Reading an antibody interface on a Thermoprotei RNA-binding protein

A lysine, flanked by a glycine and an alanine in a short loop, sits at the heart of this site on an RNA-binding protein from Thermoprotei. The binder is an antibody Fv, numbered sequentially along each chain. All structures and binding outcomes here are computed predictions, with no measurements behind them.

Target: MISLGKNEIRIGKAGLSKEVAEEIKRRLEEEGEVMVRINKNLIALGEDRKEIAKKAAELVSAELVEVRGFTFILRKSKGGEAAH

Starting antibody: VH: DVQLQESGPSLVKPSQTLSLTCSVTGDPIYEGNWSWIRKFPGNRLEYMGYVNYKGRAAYNPSLKSRISITRDTSKNQYYLDLNSVTTEDTATYYCANLDNGYWGQGTLVTVSA VL: DIVLTQSPATLSVTPGNSVSLSCRASQSIDDLLHWYQQKSHESPRLLIKYASELASGIPSRFRGRGRGTRFRLSINSVETEDFGMYFCQQDEEEPSTFGGGTKLEIK

In silico complex, binder last:
């Protein structure tokens, strides 16, 4: 069983920290796409799953592909926009 | 390097409010999640609550309306207030940033008449 | 509240031998289980995140495994600095809770 923990990046009660953003950017460079899991305890704080996903995509300049349950998928953006 | 340090009284009388300060250096408290944990005699740990990057606090229901956790981002400090203490609140109190594994040294608070 | 039951309460071991510590949750907590070490007169130290991820600076002789309700922490070839208390913590559901601890002591 390839566990969720090996291929997922976690967002916990600390939210979208600089450390989390840097890990997402690194994974996108290496693999082109990353699955991110929002821990339930962050949602219990009243955070909106879709807003977290949107902010993460904006923060790392990536395409938000899908939001499903407590996970979302980011994909490396096309290079043209990054060249500004 | 991130450092957390608890400060406050070591002796509090029953029915009074226990007030502690956590001073944080090395990271700004407007990011992350900042907790209070206490250890009772006999090595039992209790998660008391936290204040997070939005300034929102959440508390262990066992402490209900007795607890308040607040912060002052300009001083890079966050605070614990525990009202109406009894001798059962005698414990070592820790401030912590659990996501990064940072803990203060702990401060023993004794509640005694 | 989610109850974490740690066993054994005390584990006596000669340095160089290996040990395994148990943590059981009263309901599934997926992999949101963390392990801490606390030596006498020190603050807790994070060892393992998310059941199996070694925290920064922690020696590879520490290993965590488990998912759901059953978790274990293994220490391969115990060293003298490893003696102390070990706690598990769940963060799946608020309030976060700790286990009662396992004391690892020299035989």
């Amino acid at each position: 069983m390839i566990s969720l923990g090996k291929n997922e990046i976690r967002i916990g009660k600390a939210g979208l920290s600089k450390e989390v953003a840097e890990e997402i950017k690194r994974r996108l460079e290496e693999e082109g796409e990353v699955m991110v899991r929002i821990n339930k305890n962050l949602i219990a704080l009243g955070e909106d799953r879709k807003e977290i996903a949107k902010k993460a995509a904006e923060l790392v300049s990536a395409e938000l592909v899908e939001v499903r349950g407590f996970t979302f998928i980011l994909r490396k953006s096309k290079g043209g926009e990054a060249a500004h | 390097d991130v450092q957390l340090q608890e400060s406050g009284p070591s002796l509090v009388k029953p029915s009074q409010t226990l007030s502690l300060t956590c001073s944080v250096t090395g990271d700004p408290i407007y990011e992350g999640n900042w907790s209070w944990i206490r250890k009772f005699p006999g090595n039992r740990l209790e998660y008391m609550g936290y204040v997070n990057y939005k300034g929102r606090a959440a508390y262990n229901p066992s402490l209900k309306s007795r607890i308040s956790i607040t912060r002052d981002t300009s001083k890079n400090q966050y605070y614990l207030d525990l009202n109406s203490v009894t001798t059962e609140d005698t414990a070592t109190y820790y401030c912590a940033n659990l996501d990064n594994g940072y803990w203060g040294q702990g401060t023993l608070v004794t509640v005694s008449a | 509240d989610i109850v974490l039951t740690q066993s054994p309460a005390t584990l006596s071991v000669t340095p160089g031998n290996s040990v395994s510590l148990s943590c059981r949750a009263s309901q599934s907590i997926d992999d949101l289980l963390h392990w801490y070490q606390q030596k006498s007169h020190e603050s807790p130290r994070l060892l393992i995140k998310y059941a199996s991820e070694l925290a920064s600076g922690i020696p590879s002789r520490f290993r965590g495994r488990g998912r759901g309700t059953r978790f274990r922490l293994s220490i391969n070839s115990v060293e003298t600095e490893d003696f102390g208390m070990y706690f598990c913590q769940q963060d799946e559901e608020e309030p976060s809770t700790f286990g009662g601890g396992t004391k690892l002591e020299i035989k």

Each mutant is built from and compared with the reference, the best design so far.

1. Q: Light-chain Leu32 grazes target Arg10 and Asn39, while light-chain Glu93 has no steady contact. Is L32N/E93S predicted to compromise recognition? A: No, predicted recognition improves, and this mutant becomes the reference. Asn32 brushes target Asn39 and Asn41, and Ser93 has no lasting partner. An amide may suit this polar patch better than leucine, but such faint contacts explain little, and neither change is tested alone.

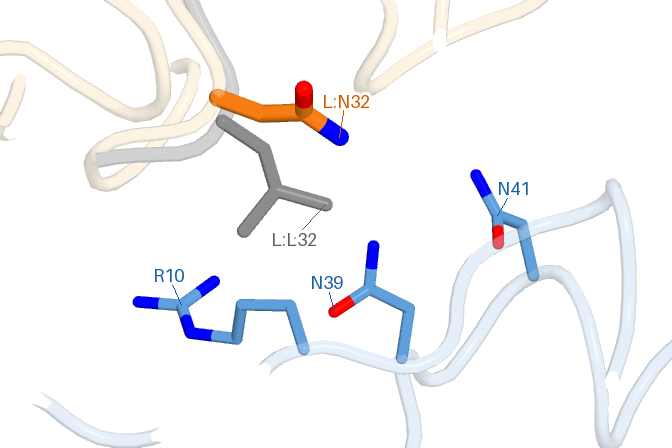
Light-chain L32N near target Arg10, Asn39 and Asn41, with the old side chain gray, the new one orange and target residues blue. Each close-up shows one of several predicted models, with close polar atoms joined by dashes; a bond that most other predictions lack is treated as absent in the text.

2. Q: Heavy-chain Asp27, in CDR-H1, forms a salt bridge with target Lys18 but lies near the like-charged Glu19. Is D27H a predicted gain-of-affinity substitution? A: Yes, modelled affinity improves, and the change is kept. His27 packs against both residues and hydrogen-bonds to Glu19, as heavy-chain Tyr102 now does too. Replacing repulsion with hydrogen bonding probably outweighs the lost salt bridge.

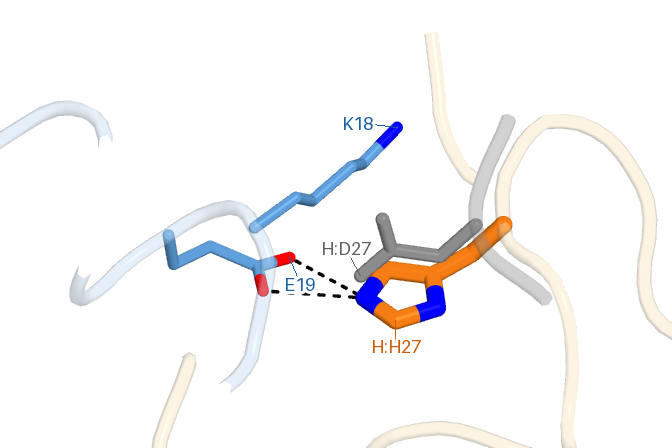
Heavy-chain D27H beside target Lys18 and Glu19.

3. Q: Heavy-chain Glu31 rests on target Ser17 and hydrogen-bonds to the Lys18 backbone; light-chain Glu94 forms a salt bridge with target Lys13. Is heavy-chain E31Q/light-chain E94V likely to make the binder stickier? A: Yes, it is predicted to be stickier, and both changes carry forward. The pose shifts: Gln31 lightly touches target Leu16, Ser17, Lys18 and Leu59, while Val94 packs against target Asn41 and Leu45. Heavy-chain His27 and Gly32 gain hydrogen bonds to the target backbone, and heavy-chain Tyr53 leaves target Ala14, Gly15 and Glu47. Valine's nonpolar packing may help, but the credit cannot be divided.

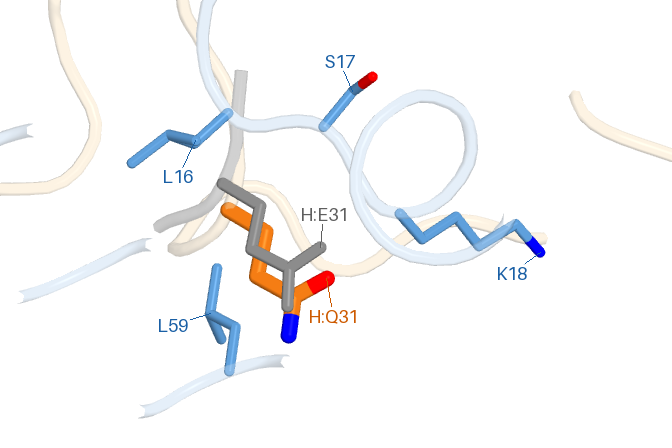
Heavy-chain E31Q near target Leu16, Ser17, Lys18 and Leu59, with the old binder laid onto the new pose.

4. Q: Light-chain Glu92 lies against target Lys40 in a salt bridge. Is the E92N mutant expected to hold on as well as before? A: Yes, about as well in the model, so the reference stays. Asn92 only skims target Lys40 and Asn41. New contacts elsewhere, including a hydrogen bond from the light-chain Ser93 backbone to target Asn41, may offset the lost bridge.

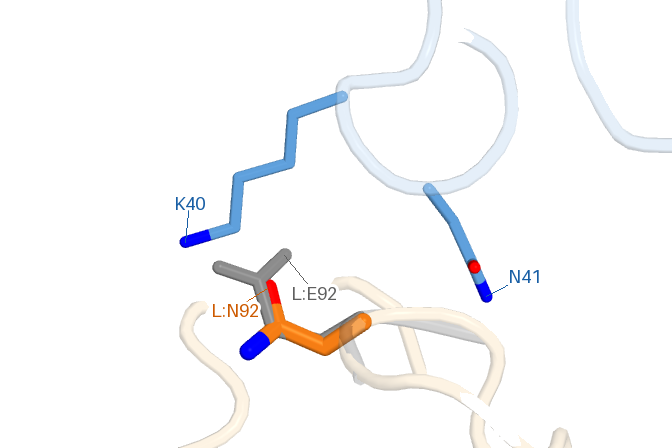
Light-chain E92N beside target Lys40 and Asn41.

5. Q: The backbone of heavy-chain Gly26 hydrogen-bonds to target Lys18. Light-chain Asp91 forms a salt bridge with target Lys13 and hydrogen bonds with Asn41. Is heavy-chain G26Q/light-chain D91Y worth synthesizing for tighter binding? A: No, it is predicted to bind far worse and is dropped. No reliable pose emerges. Tyrosine removes a charge and may crowd Lys13, but losing glycine's flexibility could also be responsible.

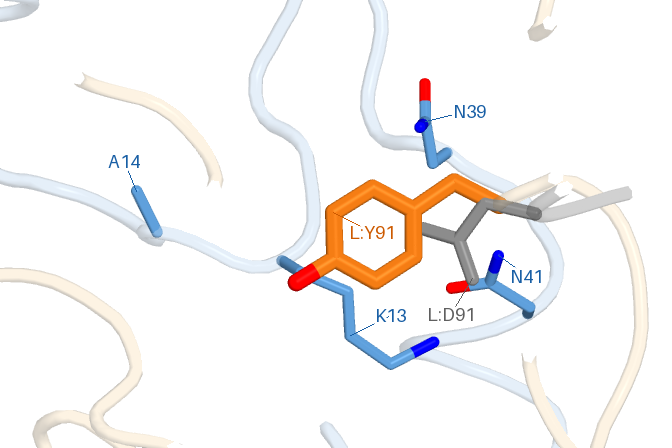
Light-chain D91Y laid onto the earlier pose, with target Lys13, Ala14, Asn39 and Asn41.

6. Q: Light-chain Tyr50, in CDR-L2, packs against Arg10 on a target strand. Does Y50G compromise predicted recognition? A: Yes, severely in the model, and the reference stands. Gly50 hardly reaches Arg10, and light-chain contacts with target Asn41 rearrange. An aromatic ring offers arginine a broad face to lie on, which probably explains why removing it costs so much.

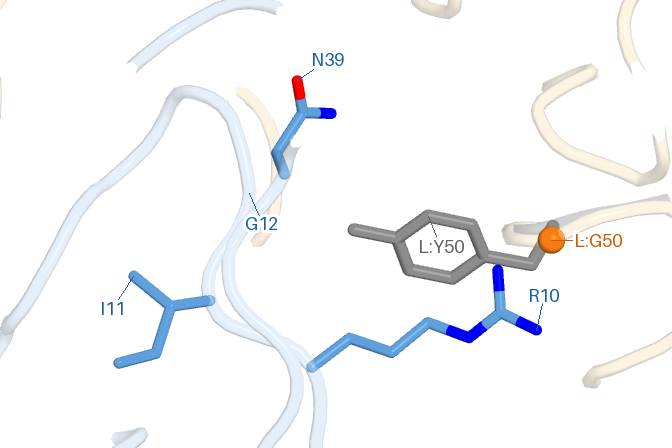
Light-chain Y50G with target Arg10, Ile11, Gly12 and Asn39.

7. Q: Heavy-chain Asn100, in CDR-H3, hydrogen-bonds to target Ser17 and Glu19. Is N100F expected to be a gain-of-affinity substitution? A: No, predicted affinity falls sharply, so Asn100 stays. Phe100 packs against target Glu19 and Val20 but cannot make the amide's hydrogen bonds, and heavy-chain Asn52 loses its bond to target Glu47. Despite new bonds to the target backbone elsewhere, covering a carboxylate with a nonpolar ring seems a poor trade.

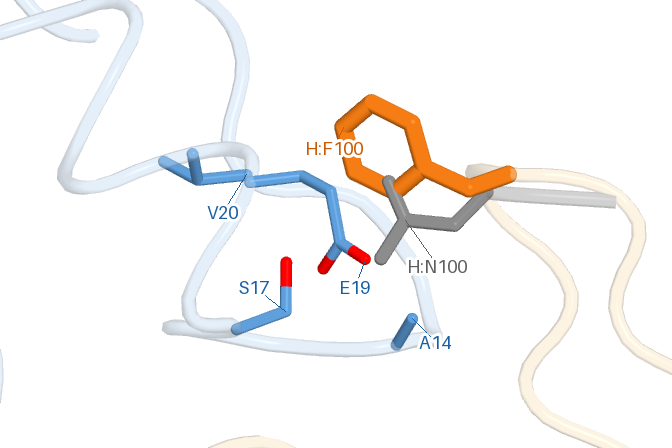
Heavy-chain N100F with target Ala14, Ser17, Glu19 and Val20.

8. Q: Heavy-chain Asn33 nestles against target Ala14 and Gly15, sharing a backbone-to-backbone hydrogen bond with Ala14. Is N33F likely to make the binder stickier? A: No, it is predicted to be much less sticky and is set aside. The model finds no convincing pose. The two backbones approach closely here, so the site plausibly depends on asparagine's particular shape and polarity.

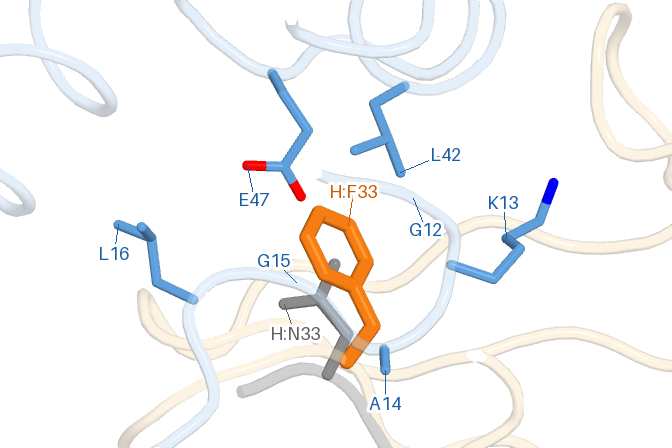
Heavy-chain N33F laid onto the earlier pose, with target residues Gly12 through Leu16, Leu42 and Glu47.

9. Q: Light-chain Tyr50 supports target Arg10, and light-chain Asp91 engages target Lys13 and Asn41. Is the Y50L/D91T mutant predicted to hold on as well as before? A: No, its computed hold is far weaker, and neither change is kept. Its placement on the target is uncertain. Leucine lacks the flat ring and threonine lacks the negative charge; either loss could matter.

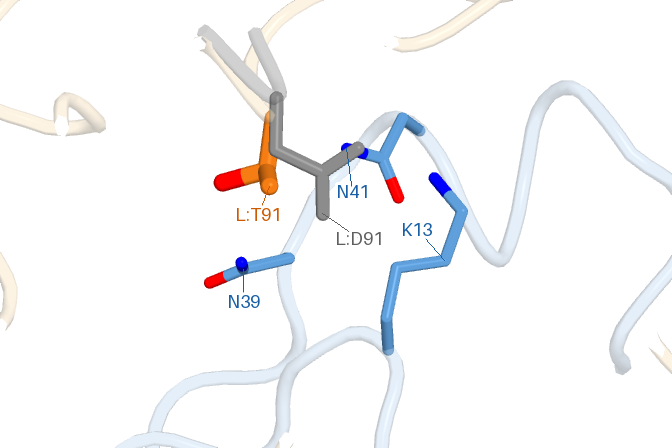
Light-chain D91T laid onto the earlier pose, with target Lys13, Asn39 and Asn41.

10. Q: Light-chain Ser96, in CDR-L3, just grazes target Lys13. Is S96D worth synthesizing for tighter binding? A: Yes, predicted binding improves, making this the new reference. Asp96 packs against Lys13, forms a salt bridge with it and hydrogen-bonds to target Asn41. Light-chain Asp91 gives up those same two bonds, while the light-chain Ser93 backbone gains one to Asn41. The benefit may therefore come from a better-placed carboxylate taking over the job.

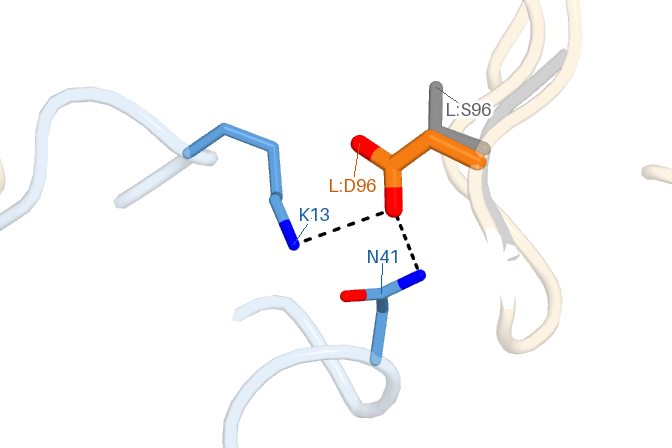
Light-chain S96D beside target Lys13 and Asn41.

11. Q: Heavy-chain Leu98 packs against target Lys13, and heavy-chain Tyr102 touches and hydrogen-bonds to target Glu19. Is L98H/Y102P predicted to compromise recognition? A: Yes, modelled recognition suffers greatly, and the mutant is discarded. His98 still meets Lys13, but Pro102 has no steady contact, and heavy-chain His27 and Asn100 also lose their hydrogen bonds to Glu19. The collapse of that network is a likely cause, though His98 may contribute.

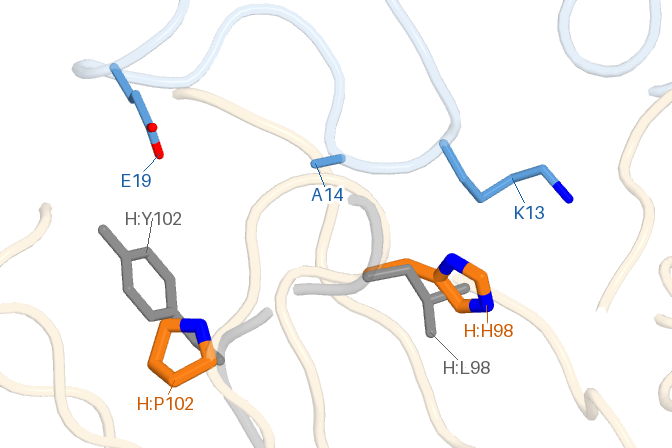
Heavy-chain L98H/Y102P with target Lys13, Ala14 and Glu19.

12. Q: Heavy-chain Tyr53 now rests on target Lys55, while light-chain Asp96 bonds to target Lys13 and Asn41. Is heavy-chain Y53A/light-chain D96R a predicted gain-of-affinity pair? A: No, computed affinity drops steeply, leaving the reference in place. No trustworthy pose is found. Arginine would put a positive charge beside Lys13, a plausible source of repulsion, but the loss of the tyrosine ring cannot be judged separately.

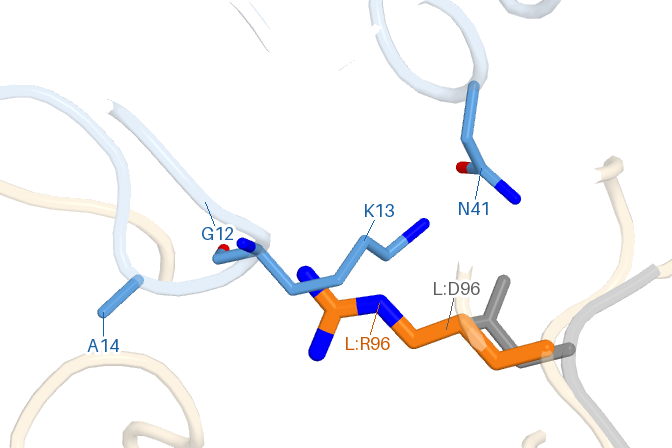
Light-chain D96R laid onto the earlier pose, with target Gly12, Lys13, Ala14 and Asn41.

13. Q: Heavy-chain Asn52 touches and hydrogen-bonds to target Glu47; light-chain Tyr50 lies against target Arg10. Is heavy-chain N52F/light-chain Y50F likely to make the binder stickier? A: No, the prediction is far less sticky, and both changes are rejected. The complex cannot be modelled with confidence. Phe50 retains a ring, so suspicion leans toward Phe52, which cannot hydrogen-bond to Glu47, although the missing tyrosine hydroxyl may also count.

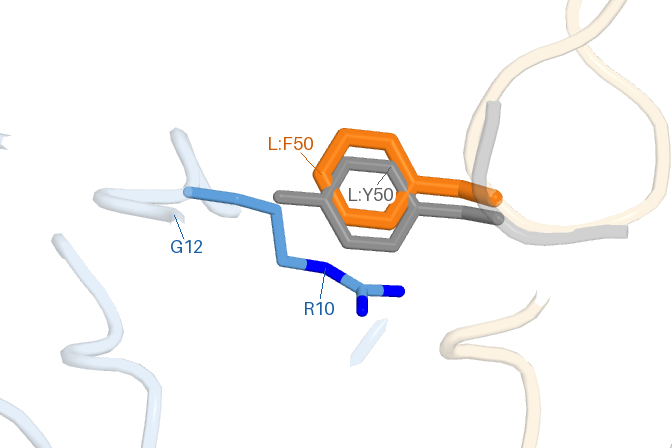
Light-chain Y50F laid onto the earlier pose, with target Arg10 and Gly12.

14. Q: Heavy-chain Asn33 still sits against target Ala14 and Gly15, bonded to the Ala14 backbone. Is the N33T mutant expected to hold on as well as before? A: No, it is predicted to hold on much less well, so Asn33 remains. No dependable pose appears. Threonine is small and polar yet fails as phenylalanine does, so bulk alone is not the explanation. Asparagine's specific geometry may be what fits this loop.

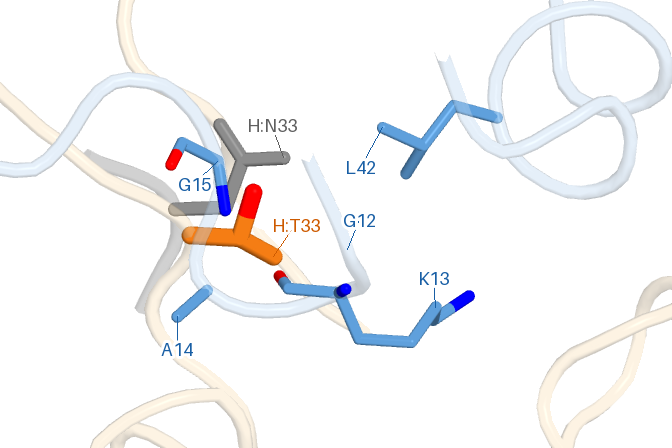
Heavy-chain N33T laid onto the earlier pose, with target Gly12, Lys13, Ala14, Gly15 and Leu42.

15. Q: Heavy-chain Tyr50, in CDR-H2, packs against target Leu42 and Glu47 and hydrogen-bonds to Glu47. Is Y50T worth synthesizing for tighter binding? A: No, predicted binding is far worse, and the tyrosine is retained. The model offers no secure pose. Threonine keeps a hydroxyl but is probably too short to cover Leu42 and reach Glu47.

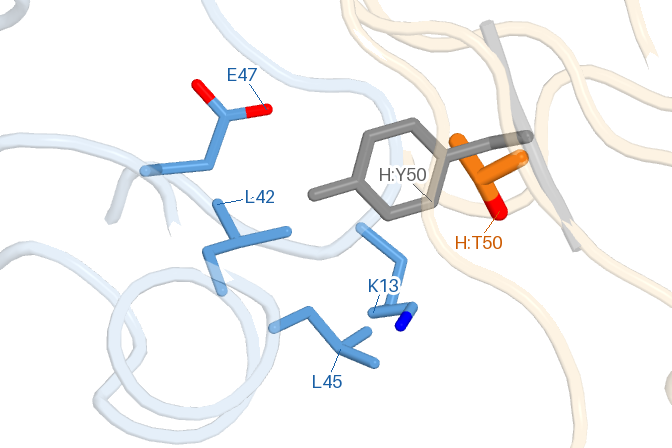
Heavy-chain Y50T laid onto the earlier pose, with target Lys13, Leu42, Leu45 and Glu47.

16. Q: Heavy-chain Tyr50 spans target Leu42 and Glu47. Light-chain Asp91 now packs against target Lys13 and hydrogen-bonds to Asn39 and, through its own backbone, to Asn41. Does heavy-chain Y50R/light-chain D91E compromise predicted recognition? A: Yes, drastically in the model, and the reference is unchanged. No credible pose results. Arginine could pair with Glu47 but may replace the ring poorly, and glutamate may be too long for aspartate's niche. Their effects cannot be separated.

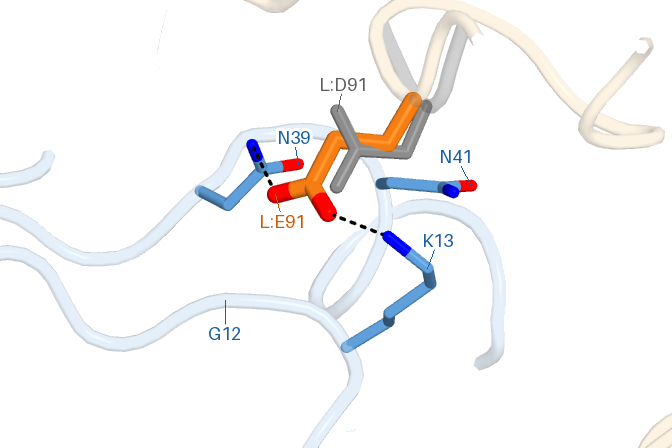
Light-chain D91E with target Gly12, Lys13, Asn39 and Asn41.

The best design is mutant 10, carrying heavy-chain D27H/E31Q and light-chain L32N/E93S/E94V/S96D. It is predicted to bind far better than the starting antibody, with a confidently modelled interface.

Final antibody: VH: DVQLQESGPSLVKPSQTLSLTCSVTGHPIYQGNWSWIRKFPGNRLEYMGYVNYKGRAAYNPSLKSRISITRDTSKNQYYLDLNSVTTEDTATYYCANLDNGYWGQGTLVTVSA VL: DIVLTQSPATLSVTPGNSVSLSCRASQSIDDNLHWYQQKSHESPRLLIKYASELASGIPSRFRGRGRGTRFRLSINSVETEDFGMYFCQQDESVPDTFGGGTKLEIK

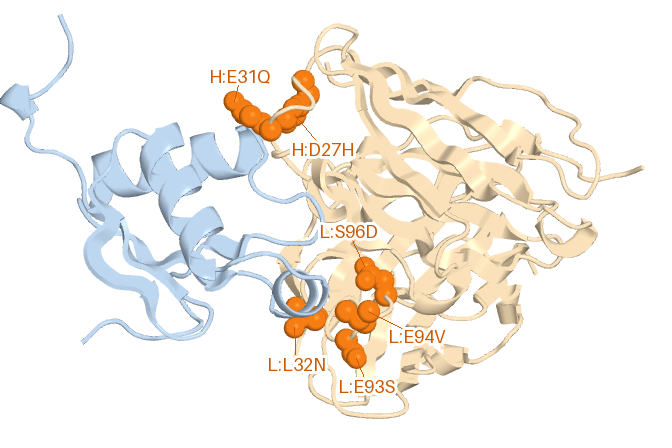
The whole final complex, with the target pale blue, the binder pale orange and side chains that differ from the start as orange spheres.

What does this target want? The predictions favor a well-placed carboxylate at target Lys13, supplied by light-chain Asp96, with light-chain Asp91 bonding to the neighboring target asparagines. Along the target's Ala14 and Gly15 they favor the close fit of heavy-chain Asn33. Target Glu19 is best met by hydrogen-bond donors: heavy-chain His27, Asn100 and Tyr102. Tyrosine is favored at position 50 of both chains, the light-chain ring against target Arg10 and the heavy-chain ring against target Leu42 and Glu47. With less certainty, because they are only changed in pairs, the models also favor heavy-chain Asn52 at target Glu47 and light-chain Val94 at target Leu45. The salt bridge to target Lys40 appears dispensable.

The predictions argue against an acid at heavy-chain position 27, nonpolar rings in place of the interface asparagines, even the modest swap of heavy-chain Asn33 for threonine, and shrinking either Tyr50. A positive charge facing target Lys13 is probably best avoided too.